Side-chain changes in a minibinder against poly-gamma-glutamate synthesis protein

The target was a bacterial poly-gamma-glutamate synthesis protein, also called capsule biosynthesis protein, or possibly one domain of it.

Target sequence: MRQAANTNAEKTTGPDMMRLFLSGDVMTGRGIDQALPYSVAPGLHEQYVKDARIYKQLAAAHSGPIPDHLGYDYIWGDALEVLDREAPDARVINLETAVTTSDDHWTEKRIHYRMHPRNIPLLKEAGIDVCILSNNHVLDWGQKGLAETLKVLKEAGIQTAGAGDHAVSAAAPAVLNTSSGRLLVFGYGVTDSGIPGAWMAGEKKPGINLLHGLGDGQIERVITHINRFRKKGDRVMLSIHWGGNWGYNILLSHRKFAHKLIDAGSVDLIHGHSSHHPKGMEVYKGHLVLYGCGDLVNDYEGIGGYEAFRDELSLLYFPHLDSSGQLAALRLIPMKMHRFRLHNAEEEDVRWLMDRLNRVCKELETSVTRSDDGTLLLRW

Starting binder, 65 residues: GLTPQDMEFAKHFLPFAKRTLKKLKRQGNPKRAAFIKLVKKIIRALIKELEANGYDDKGDDSHLL

The predicted pose of the binder on its target:
């Protein structure tokens, strides 16, 4: 019976099927913020680029003209129709940008991202339900920046995971009630992604739900923590900011962490991010592990343009989870960032992505095929 | 010095800025002269900082800059 379900060329439907939208990194600071209707002060503390407006100018010189005061639908572009058509029950992104006017930059870093709080309608336009904040940018503008970020997202009705005003809140899941049951979303960051250790939330200290490594002690604490929240019928995802920005290598420690959490019955899906390009996809004992999801939105078109990565190409991820939290289907929609707008990827770019994904997924015993409607499908 | 993440970003930003400068110079638009000068300044600063932190930019930029 389960072998017939492995012919997942079409999306699966049913009252107990939970359909998710997941993306990699959404960075709405600097050039993006400066193109939106309300901009923070453009001054930057980078070594070379002192004004955020320069990033828009560089992108425009590279890719062609980019309008001022973009409508909130512009950046999402073709992705909006895809989201409407796929009709996911929940929409989760990694938000790599503080939402704040705070000028209190983290002086030990040189790259700092912020978006003006009045631009929150950008996130509402795509119907975002949960923003993961356990990344290496959420405290770029200090604890005041984090506090404002948390406040503004909450006031907009957008839940957060992975950061908070103290350790308990940073570790608490976002909880979404869908027609197919509860979804619990936990957020974690790992220091191997460049998150400063000082960003760790404490008993009375705002910060990130941070892991200093993925050893057995850390794994046990994560399992114990998640199990306190998980109830019968829940689907549980863990979103984790880990590893470097470039390279297809998947660390043994990342695989061990994912496998142990799944073996314990703690999580149904792992949503890894930090890489500027999609990485391998694994289905371990019926459960999806995404090791890296790339950049969906950023302001540096062509930066990191090694041919091996092609970071302007990304994926919209639509996993479908059955009532037990096992993967029934994974639908993937290729996108291309061009002139600060998401476009459906062109035929040649889709073929490049498929070829690359199939190479890197081979060691994970998964592959990607293309359905009649142009959607890519994970096979396992 | 730069963090590992800041260093990695700079390594990828430098080739982008160079490609952008080449495109701007080929267009030959005199209204872009101030912006071209600014991009050159950015590229020189990137090269200097990366070299100070152990990165060897192997490109010959004499004709570009």
């Amino acid at each position: 019976m389960r072998q017939a379900a492995n012919t997942n060329a079409e999306k699966t439907t049913g009252p107990d099927m939970m359909r998710l939208f997941l993306s990699g990194d959404v960075m709405t600071g600097r050039g993006i913020d400066q193109a939106l209707p309300y901009s923070v002060a453009p001054g930057l503390h980078e070594q070379y680029v002192k004004d955020a407006r320069i990033y828009k100018q560089l992108a425009a010189a590279h890719s062609g003209p980019i309008p001022d005061h973009l409508g909130y639908d512009y950046i999402w572009g073709d992705a909006l129709e895809v989201l409407d058509r796929e009709a996911p029950d929940a929409r989760v992104i990694n938000l790599e940008t503080a939402v704040t006017t705070s000028d209190d930059h983290w002086t030990e870093k040189r790259i700092h991202y912020r978006m003006h709080p009045r631009n929150i309608p950008l996130l509402k336009e795509a119907g975002i339900d949960v923003c993961i904040l356990s990344n290496n940018h959420v405290l770029d503008w200090g604890q005041k920046g984090l506090a404002e970020t948390l406040k503004v997202l909450k006031e907009a009705g957008i839940q957060t995971a992975g950061a908070g005003d103290h350790a308990v809140s940073a570790a608490a899941p976002a909880v979404l009630n869908t027609s197919s049951g509860r979804l619990l979303v936990f957020g974690y960051g790992v220091t191997d992604s460049g998150i400063p250790g000082a960003w760790m939330a404490g008993e009375k200290k705002p910060g990130i739900n941070l892991l200093h490594g993925l050893g057995d002690g850390q794994i046990e604490r994560v399992i114990t923590h998640i199990n306190r929240f998980r109830k019968k019928g829940d689907r549980v995802m863990l979103s984790i900011h880990w590893g470097g920005n470039w390279g297809y290598n998947i660390l043994l420690s990342h695989r061990k962490f994912a496998h142990k959490l799944i073996d314990a019955g703690s999580v149904d899906l792992i949503h890894g991010h930090s890489s500027h390009h999609p990485k391998g996809m694994e289905v371990y004992k019926g459960h999806l592990v995404l090791y890296g999801c790339g950049d969906l939105v950023n302001d540096y078109e062509g930066i990191g343009g090694y041919e091996a990565f092609r970071d302007e190409l990304s994926l919209l991820y639509f996993p479908h989870l059955d009532s037990s939290g096992q993967l029934a289907a994974l639908r993937l929609i290729p996108m291309k960032m061009h002139r600060f707008r998401l476009h459906n990827a062109e035929e040649e770019d889709v073929r490049w992505l498929m070829d690359r994904l199939n190479r890197v997924c081979k060691e994970l015993e998964t592959s990607v095929t293309r359905s009649d409607d142009g959607t890519l499908l994970l096979r396992w | 010095g730069l963090t590992p993440q800041d260093m990695e970003f700079a390594k990828h930003f430098l080739p982008f800025a160079k490609r952008t400068l080449k495109k701007l110079k080929r267009q030959g638009n005199p209204k872009r002269a101030a912006f071209i000068k600014l991009v050159k300044k950015i590229i020189r600063a990137l090269i200097k900082e990366l070299e100070a932190n152990g990165y060897d930019d192997k490109g010959d930029d004499s004709h570009l800059l």

The site combined a helical stretch of the target, from Ile54 to His62, with loops bearing Tyr48, Arg110, Trp246 and Ile303. The binder met it with two helices, the first making most of the contacts. Each variant was built on, and compared with, the best design so far, called the current lead. All structures and outcomes were computed predictions, untested by experiment.

Variant 1. The Phe13Ile variant was predicted to be a weaker binder than the starting design. On the binder's first helix, Phe13 had nestled among the target's Val49, Tyr55, Leu58 and Ile303. With isoleucine, the binder could not be placed reliably. Isoleucine is also hydrophobic, but it branches close to the backbone and may have fitted this patch or the helix less well.

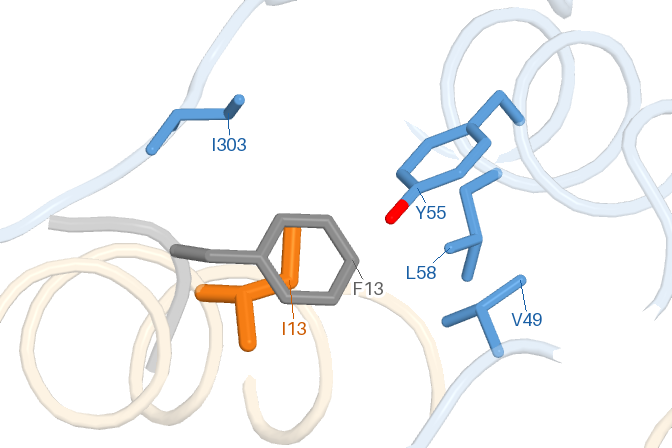
Phe13Ile, with the old side chain in gray, the new one in orange, and target residues Val49, Tyr55, Leu58 and Ile303 in blue. Here and below, any dashes link polar atoms that lie close in one sampled model; the discussion ignores those that don't recur across predictions.

Variant 2. The Leu2Phe + Phe13Glu + Glu49Arg mutations severely compromised predicted affinity. The binder's Leu2, in its opening loop, had touched target Arg110, and Glu49, on its second helix, had met target Gln47 and Tyr48. No dependable complex emerged. Burying a carboxylate in the hydrophobic surroundings of position 13 was a plausible cost, though the three mutations were not separated.

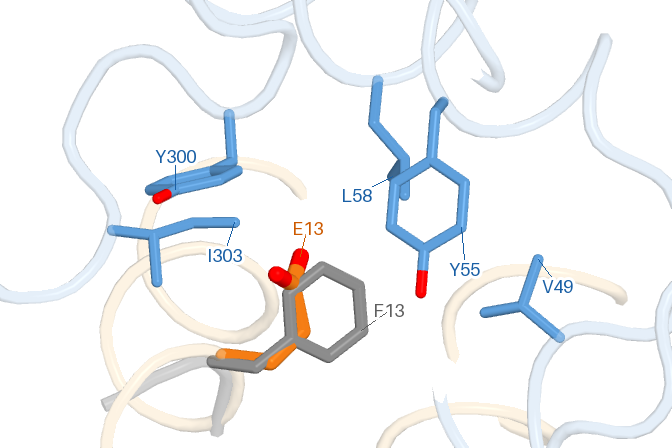
Phe13Glu, laid onto the earlier design's pose, with target Val49, Tyr55, Leu58, Tyr300 and Ile303.

Variant 3. For Phe16His + Phe35Tyr + Glu49Val, the prediction was greatly weakened binding. The binder's Phe16 and Phe35, one on each helix, had both leaned on target Leu58, while Glu49 had lain against target Gln47 and Tyr48. The new contacts were uncertain. Making both rings more polar may have spoiled the hydrophobic cover over Leu58, but no single mutation could be blamed.

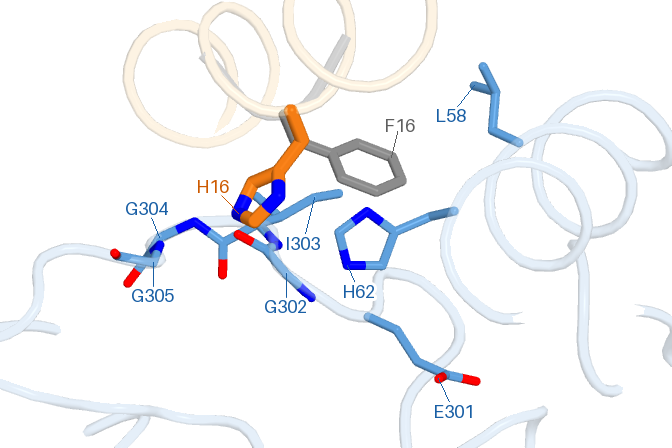
Phe16His, laid onto the earlier design's pose, near target Leu58, His62 and Glu301 through Gly305.

Variant 4. Had Glu8Arg been made, binding would have been expected to suffer. Glu8, on the binder's first helix, had rested against target Trp246, and the variant had no well-defined binding position. Arginine can stack on tryptophan, so that contact alone did not explain the loss. Reversing the charge or lengthening the side chain may have mattered.

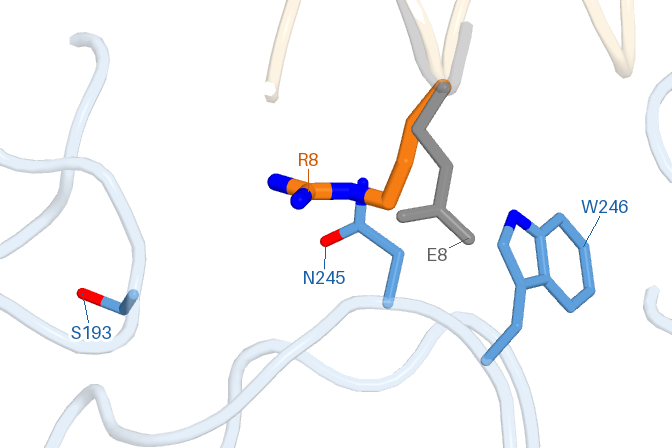
Glu8Arg, laid onto the earlier design's pose, with target Ser193, Asn245 and Trp246.

Variant 5. The Phe35Ser variant was modelled as a weaker binder than the current lead. From the binder's second helix, Phe35 had covered target Gln57 and Leu58. The variant's placement was unreliable, but a small, polar serine probably could not replace the broad surface that the ring had offered the target helix.

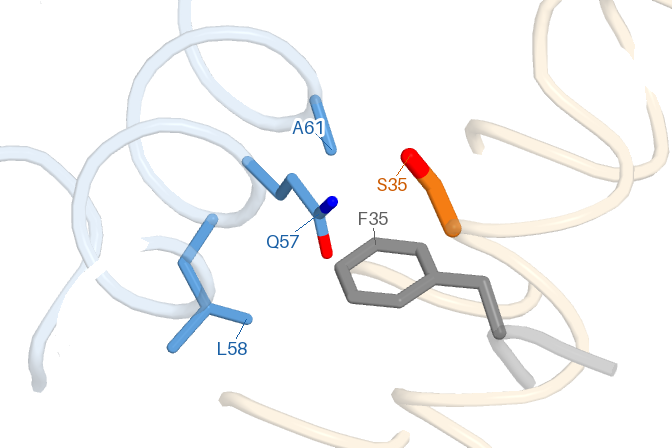
Phe35Ser beside target Gln57, Leu58 and Ala61.

Variant 6. The Phe16Arg mutation lowered computed affinity. The binder's Phe16 had bridged Leu58 and His62 on the target helix and Glu301, Gly302 and Ile303 on a target loop. Although Glu301 offered a possible charge partner, arginine gave no convincing bound arrangement. This space seemed to prefer a flat, nonpolar ring to a flexible, charged chain.

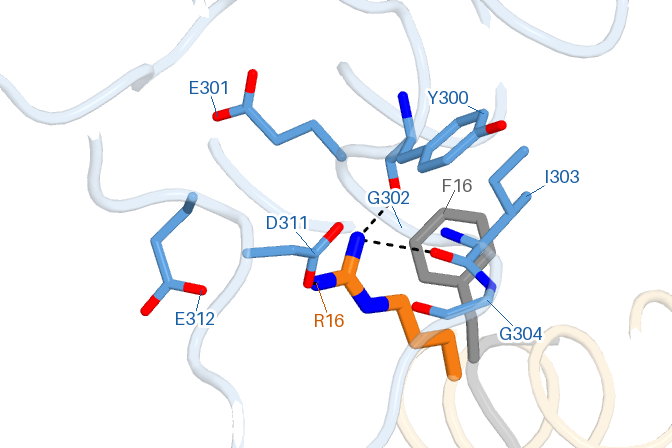
Phe16Arg with target Tyr300 through Gly304, Asp311 and Glu312.

Variant 7. For Asp6Glu, the prediction was improved binding relative to the current lead. Early in the binder's first helix, both side chains touched target Arg110 and hydrogen-bonded to its backbone. Elsewhere, binder Phe13 reached target Tyr48, binder Ile42 reached target Ile54, and binder Lys23 gained a hydrogen bond to the backbone of target Ala61. The binder's Phe9, Lys23 and Leu24 lost packing against target Ile111, His62 and Ala61, respectively. Glutamate's extra methylene may have let the binder settle differently while keeping its hold on the loop. This variant became the current lead.

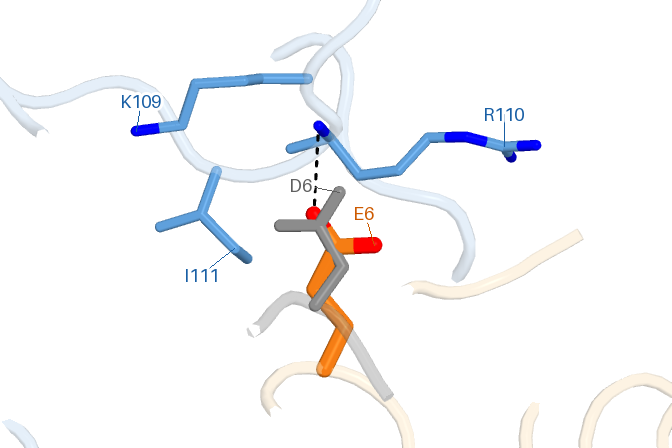
Asp6Glu with target Lys109, Arg110 and Ile111.

Variant 8. With Glu6His + Phe9Val, binding was expected to be badly compromised. The binder's Glu6 had held the backbone of target Arg110, and Phe9, a helical turn away, had pressed against target Tyr300 and Ile303. The new complex was too uncertain to read. Losing the carboxylate, shrinking the ring to a short branch, or both could have been responsible.

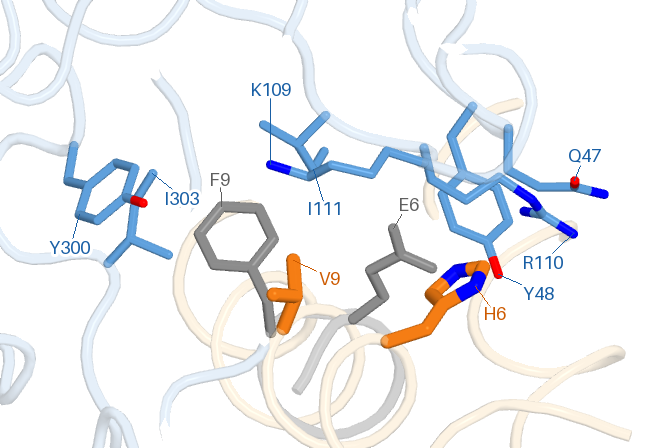
Glu6His + Phe9Val with target residues including Arg110, Ile111, Tyr300 and Ile303.

Variant 9. The Phe16His variant was predicted to be a far weaker binder than the current lead. The binder's Phe16 had sat among target Leu58, His62, Gly302 and Ile303, and histidine yielded no trustworthy placement. This isolated a mutation from variant 3, though on a newer lead. A ring alone was apparently not enough, perhaps because histidine is smaller and its nitrogens are costly to bury.

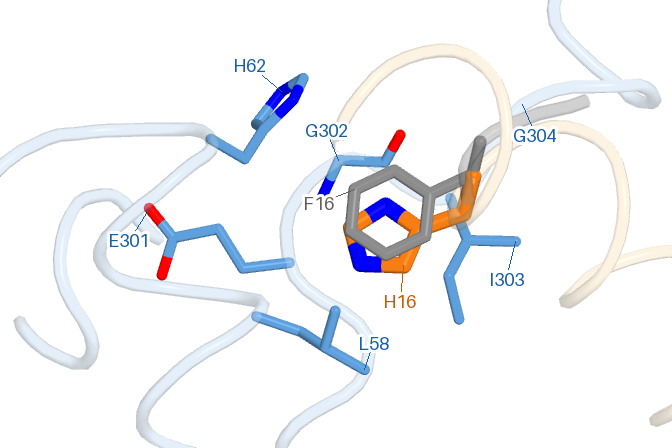
Phe16His with target Leu58, His62 and Glu301 through Gly304.

Variant 10. The Phe9Lys + Phe13Trp + Thr20Leu mutations sharply reduced modelled affinity. Along the binder's first helix, Phe9 and Phe13 had shared target Ile303, while Phe13 and Thr20 had shared target Leu58. Their replacements could not be located with confidence. A buried charge at position 9 or crowding at 13 or 20 could each have disrupted this face.

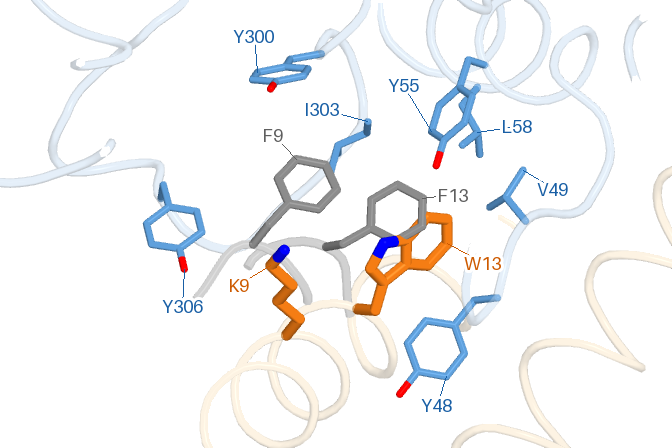
Phe9Lys + Phe13Trp with target residues including Tyr48, Tyr55, Tyr300 and Ile303.

Variant 11. For Phe13Leu + Thr20Val, the prediction was greatly improved binding. The binder's Leu13 kept target Tyr48 and Ile303 but gave up Val49, Tyr55 and Leu58. Binder Val20 only grazed target Leu58 and Ala61, where threonine had rested on Leu58. Meanwhile, binder Phe9 regained target Tyr55 and Ile111, and binder Ile42 lost target Ile54. Leucine, which suits helices better than isoleucine, may have made room for Phe9, and valine removed a hydroxyl from a nonpolar neighbourhood. Neither was tested alone, and both were carried forward in the current lead.

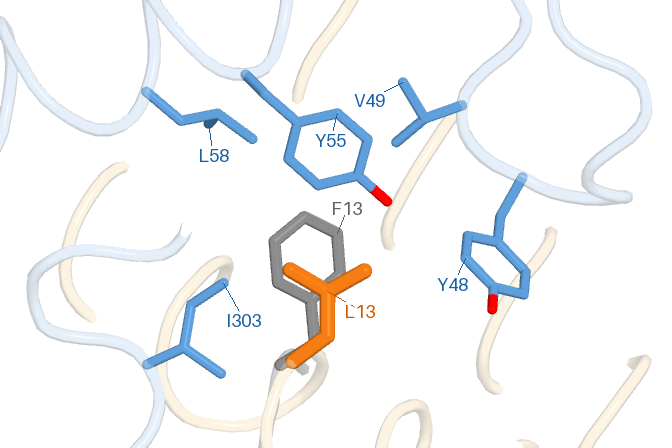
Phe13Leu with target Tyr48, Val49, Tyr55, Leu58 and Ile303.

Variant 12. Had Phe9Gln + Phe16Val + Ala45Thr been made, binding would have been expected to fall steeply. The binder's two phenylalanines had flanked target Ile303, and Ala45, on its second helix, had touched target Tyr48. No clear binding mode remained. Removing both rings was the likeliest cause, although the bulkier threonine might have contributed.

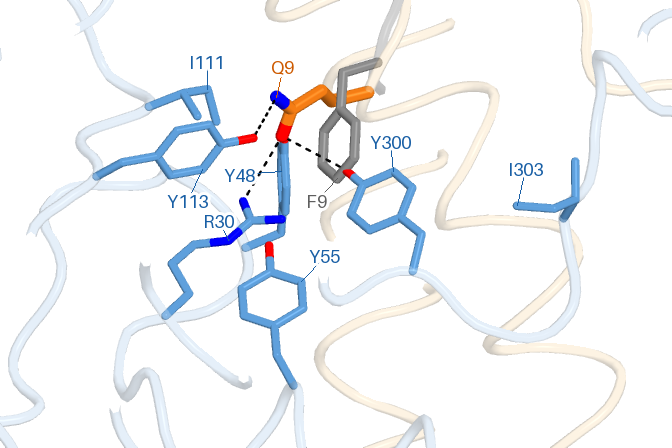
Phe9Gln with target residues including Tyr55, Ile111, Tyr300 and Ile303.

Variant 13. The Lys23His variant was computed to be a weaker binder than the current lead. Late in the binder's first helix, Lys23 had hydrogen-bonded to the backbone of target Ala61 and His62, whereas histidine made no lasting contact. Binder His12 also lost its hydrogen bond to target Trp246, though binder Ile42 regained target Ile54. Lysine's reach and positive charge probably suited the carbonyls at the end of the target helix.

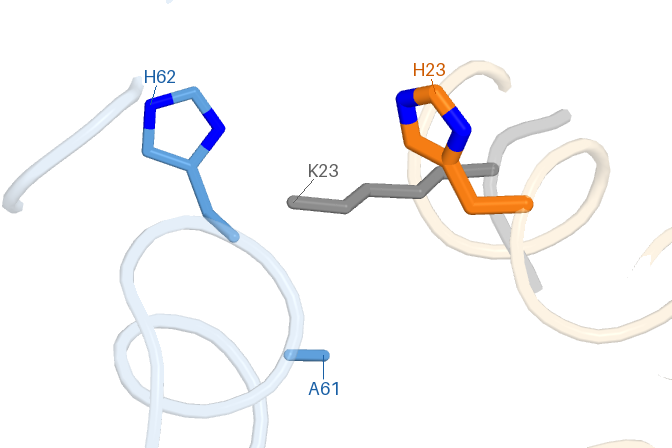
Lys23His with target Ala61 and His62.

Variant 14. The Thr3Asn + Lys22Arg + Asp56Val mutations boosted predicted affinity. None of the original binder residues had consistently touched the target. Asn3, in the opening loop, now brushed target Lys109, while Arg22 on the first helix and Val56 in a later loop still had no regular partner there. So faint a contact did not explain the gain. All three mutations passed into the current lead.

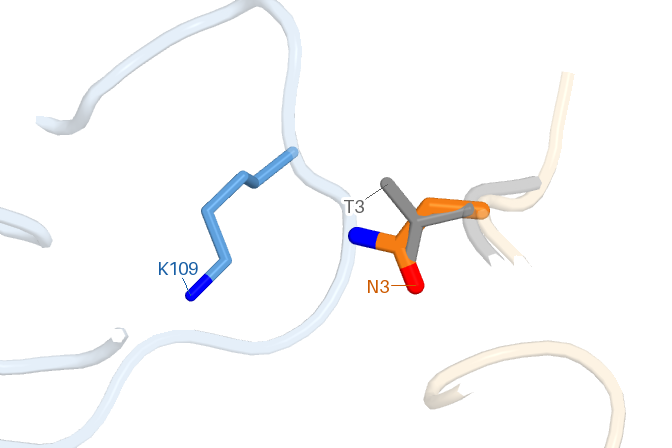
Thr3Asn with target Lys109.

Variant 15. For Leu13Arg + Leu46Asp, the prediction was much weaker binding than the current lead's. The binder's Leu13 had by now been touching target Tyr48, Tyr55 and Ile303, and Leu46 had met the same Tyr48 from the second helix. The bound geometry became uncertain. Both mutations put charge where nonpolar surfaces had met, which probably made shedding water too costly.

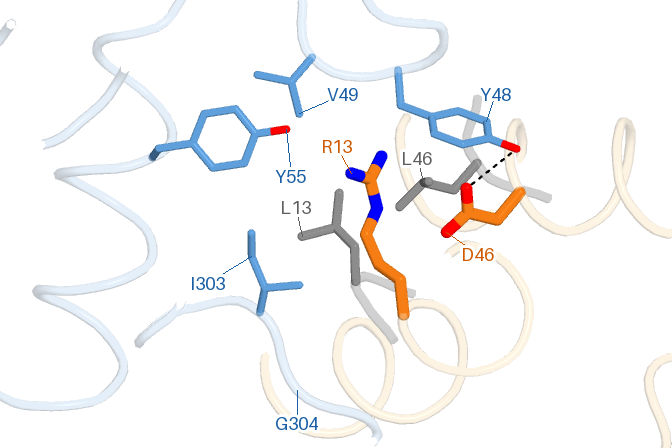
Leu13Arg + Leu46Asp with target Tyr48, Val49, Tyr55, Ile303 and Gly304.

Variant 16. With Arg19Tyr + Glu49Thr, binding was expected to stay about the same. On the binder's first helix, position 19 traded a hydrogen bond to the backbone of target Gly302 for packing against target His62. On the second, threonine kept glutamate's contact with target Gln47. Either both positions were tolerant or the effects cancelled, and the current lead was retained.

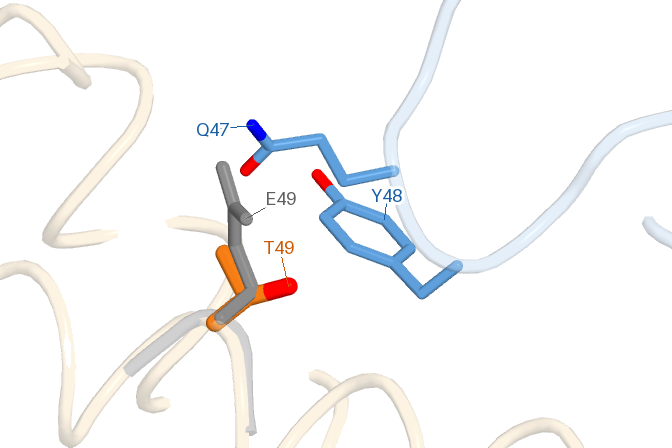
Glu49Thr with target Gln47 and Tyr48.

The best design overall was variant 14, which carried Thr3Asn + Asp6Glu + Phe13Leu + Thr20Val + Lys22Arg + Asp56Val. It was predicted to bind far better than the start, with a confidently modelled interface.

Final binder: GLNPQEMEFAKHLLPFAKRVLRKLKRQGNPKRAAFIKLVKKIIRALIKELEANGYVDKGDDSHLL

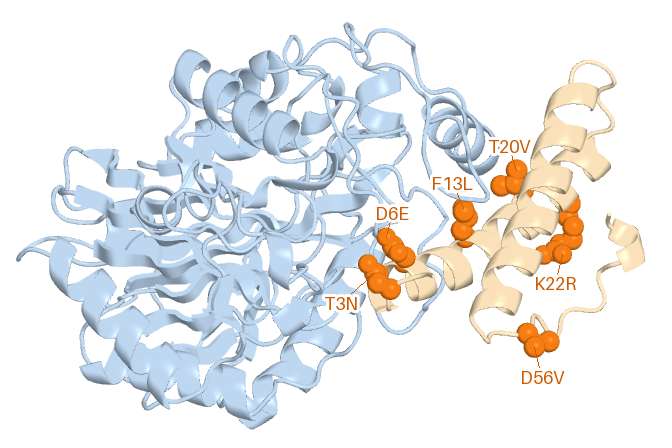
The whole final complex, with the target in pale blue, the binder in pale orange, and side chains that differ from the start as orange spheres.

For this target, the predictions favored a hydrophobic stripe on the binder's first helix, with Phe9, Leu13 and Phe16 surrounding target Ile303 and reaching Tyr48, Tyr55 and Leu58. Leucine at 13 was favored in combination with valine at 20. The second helix extended this surface, with the large Phe35 over target Gln57 and Leu58, and Ile42, Ala45 and Leu46 against target Tyr48.

Around that core, the predictions favored long polar side chains on the binder: Glu6 for the backbone of target Arg110 and Ile111, Glu8 beside target Trp246 and Tyr306, and Lys23 for the backbone of target Ala61 and His62. As single binder mutations, they disfavored arginine at 8, isoleucine at 13, histidine or arginine at 16, histidine at 23 and serine at 35. On the less direct evidence of combined mutations, they also argued against a small or polar residue at 9 and against charge at 13 or 46.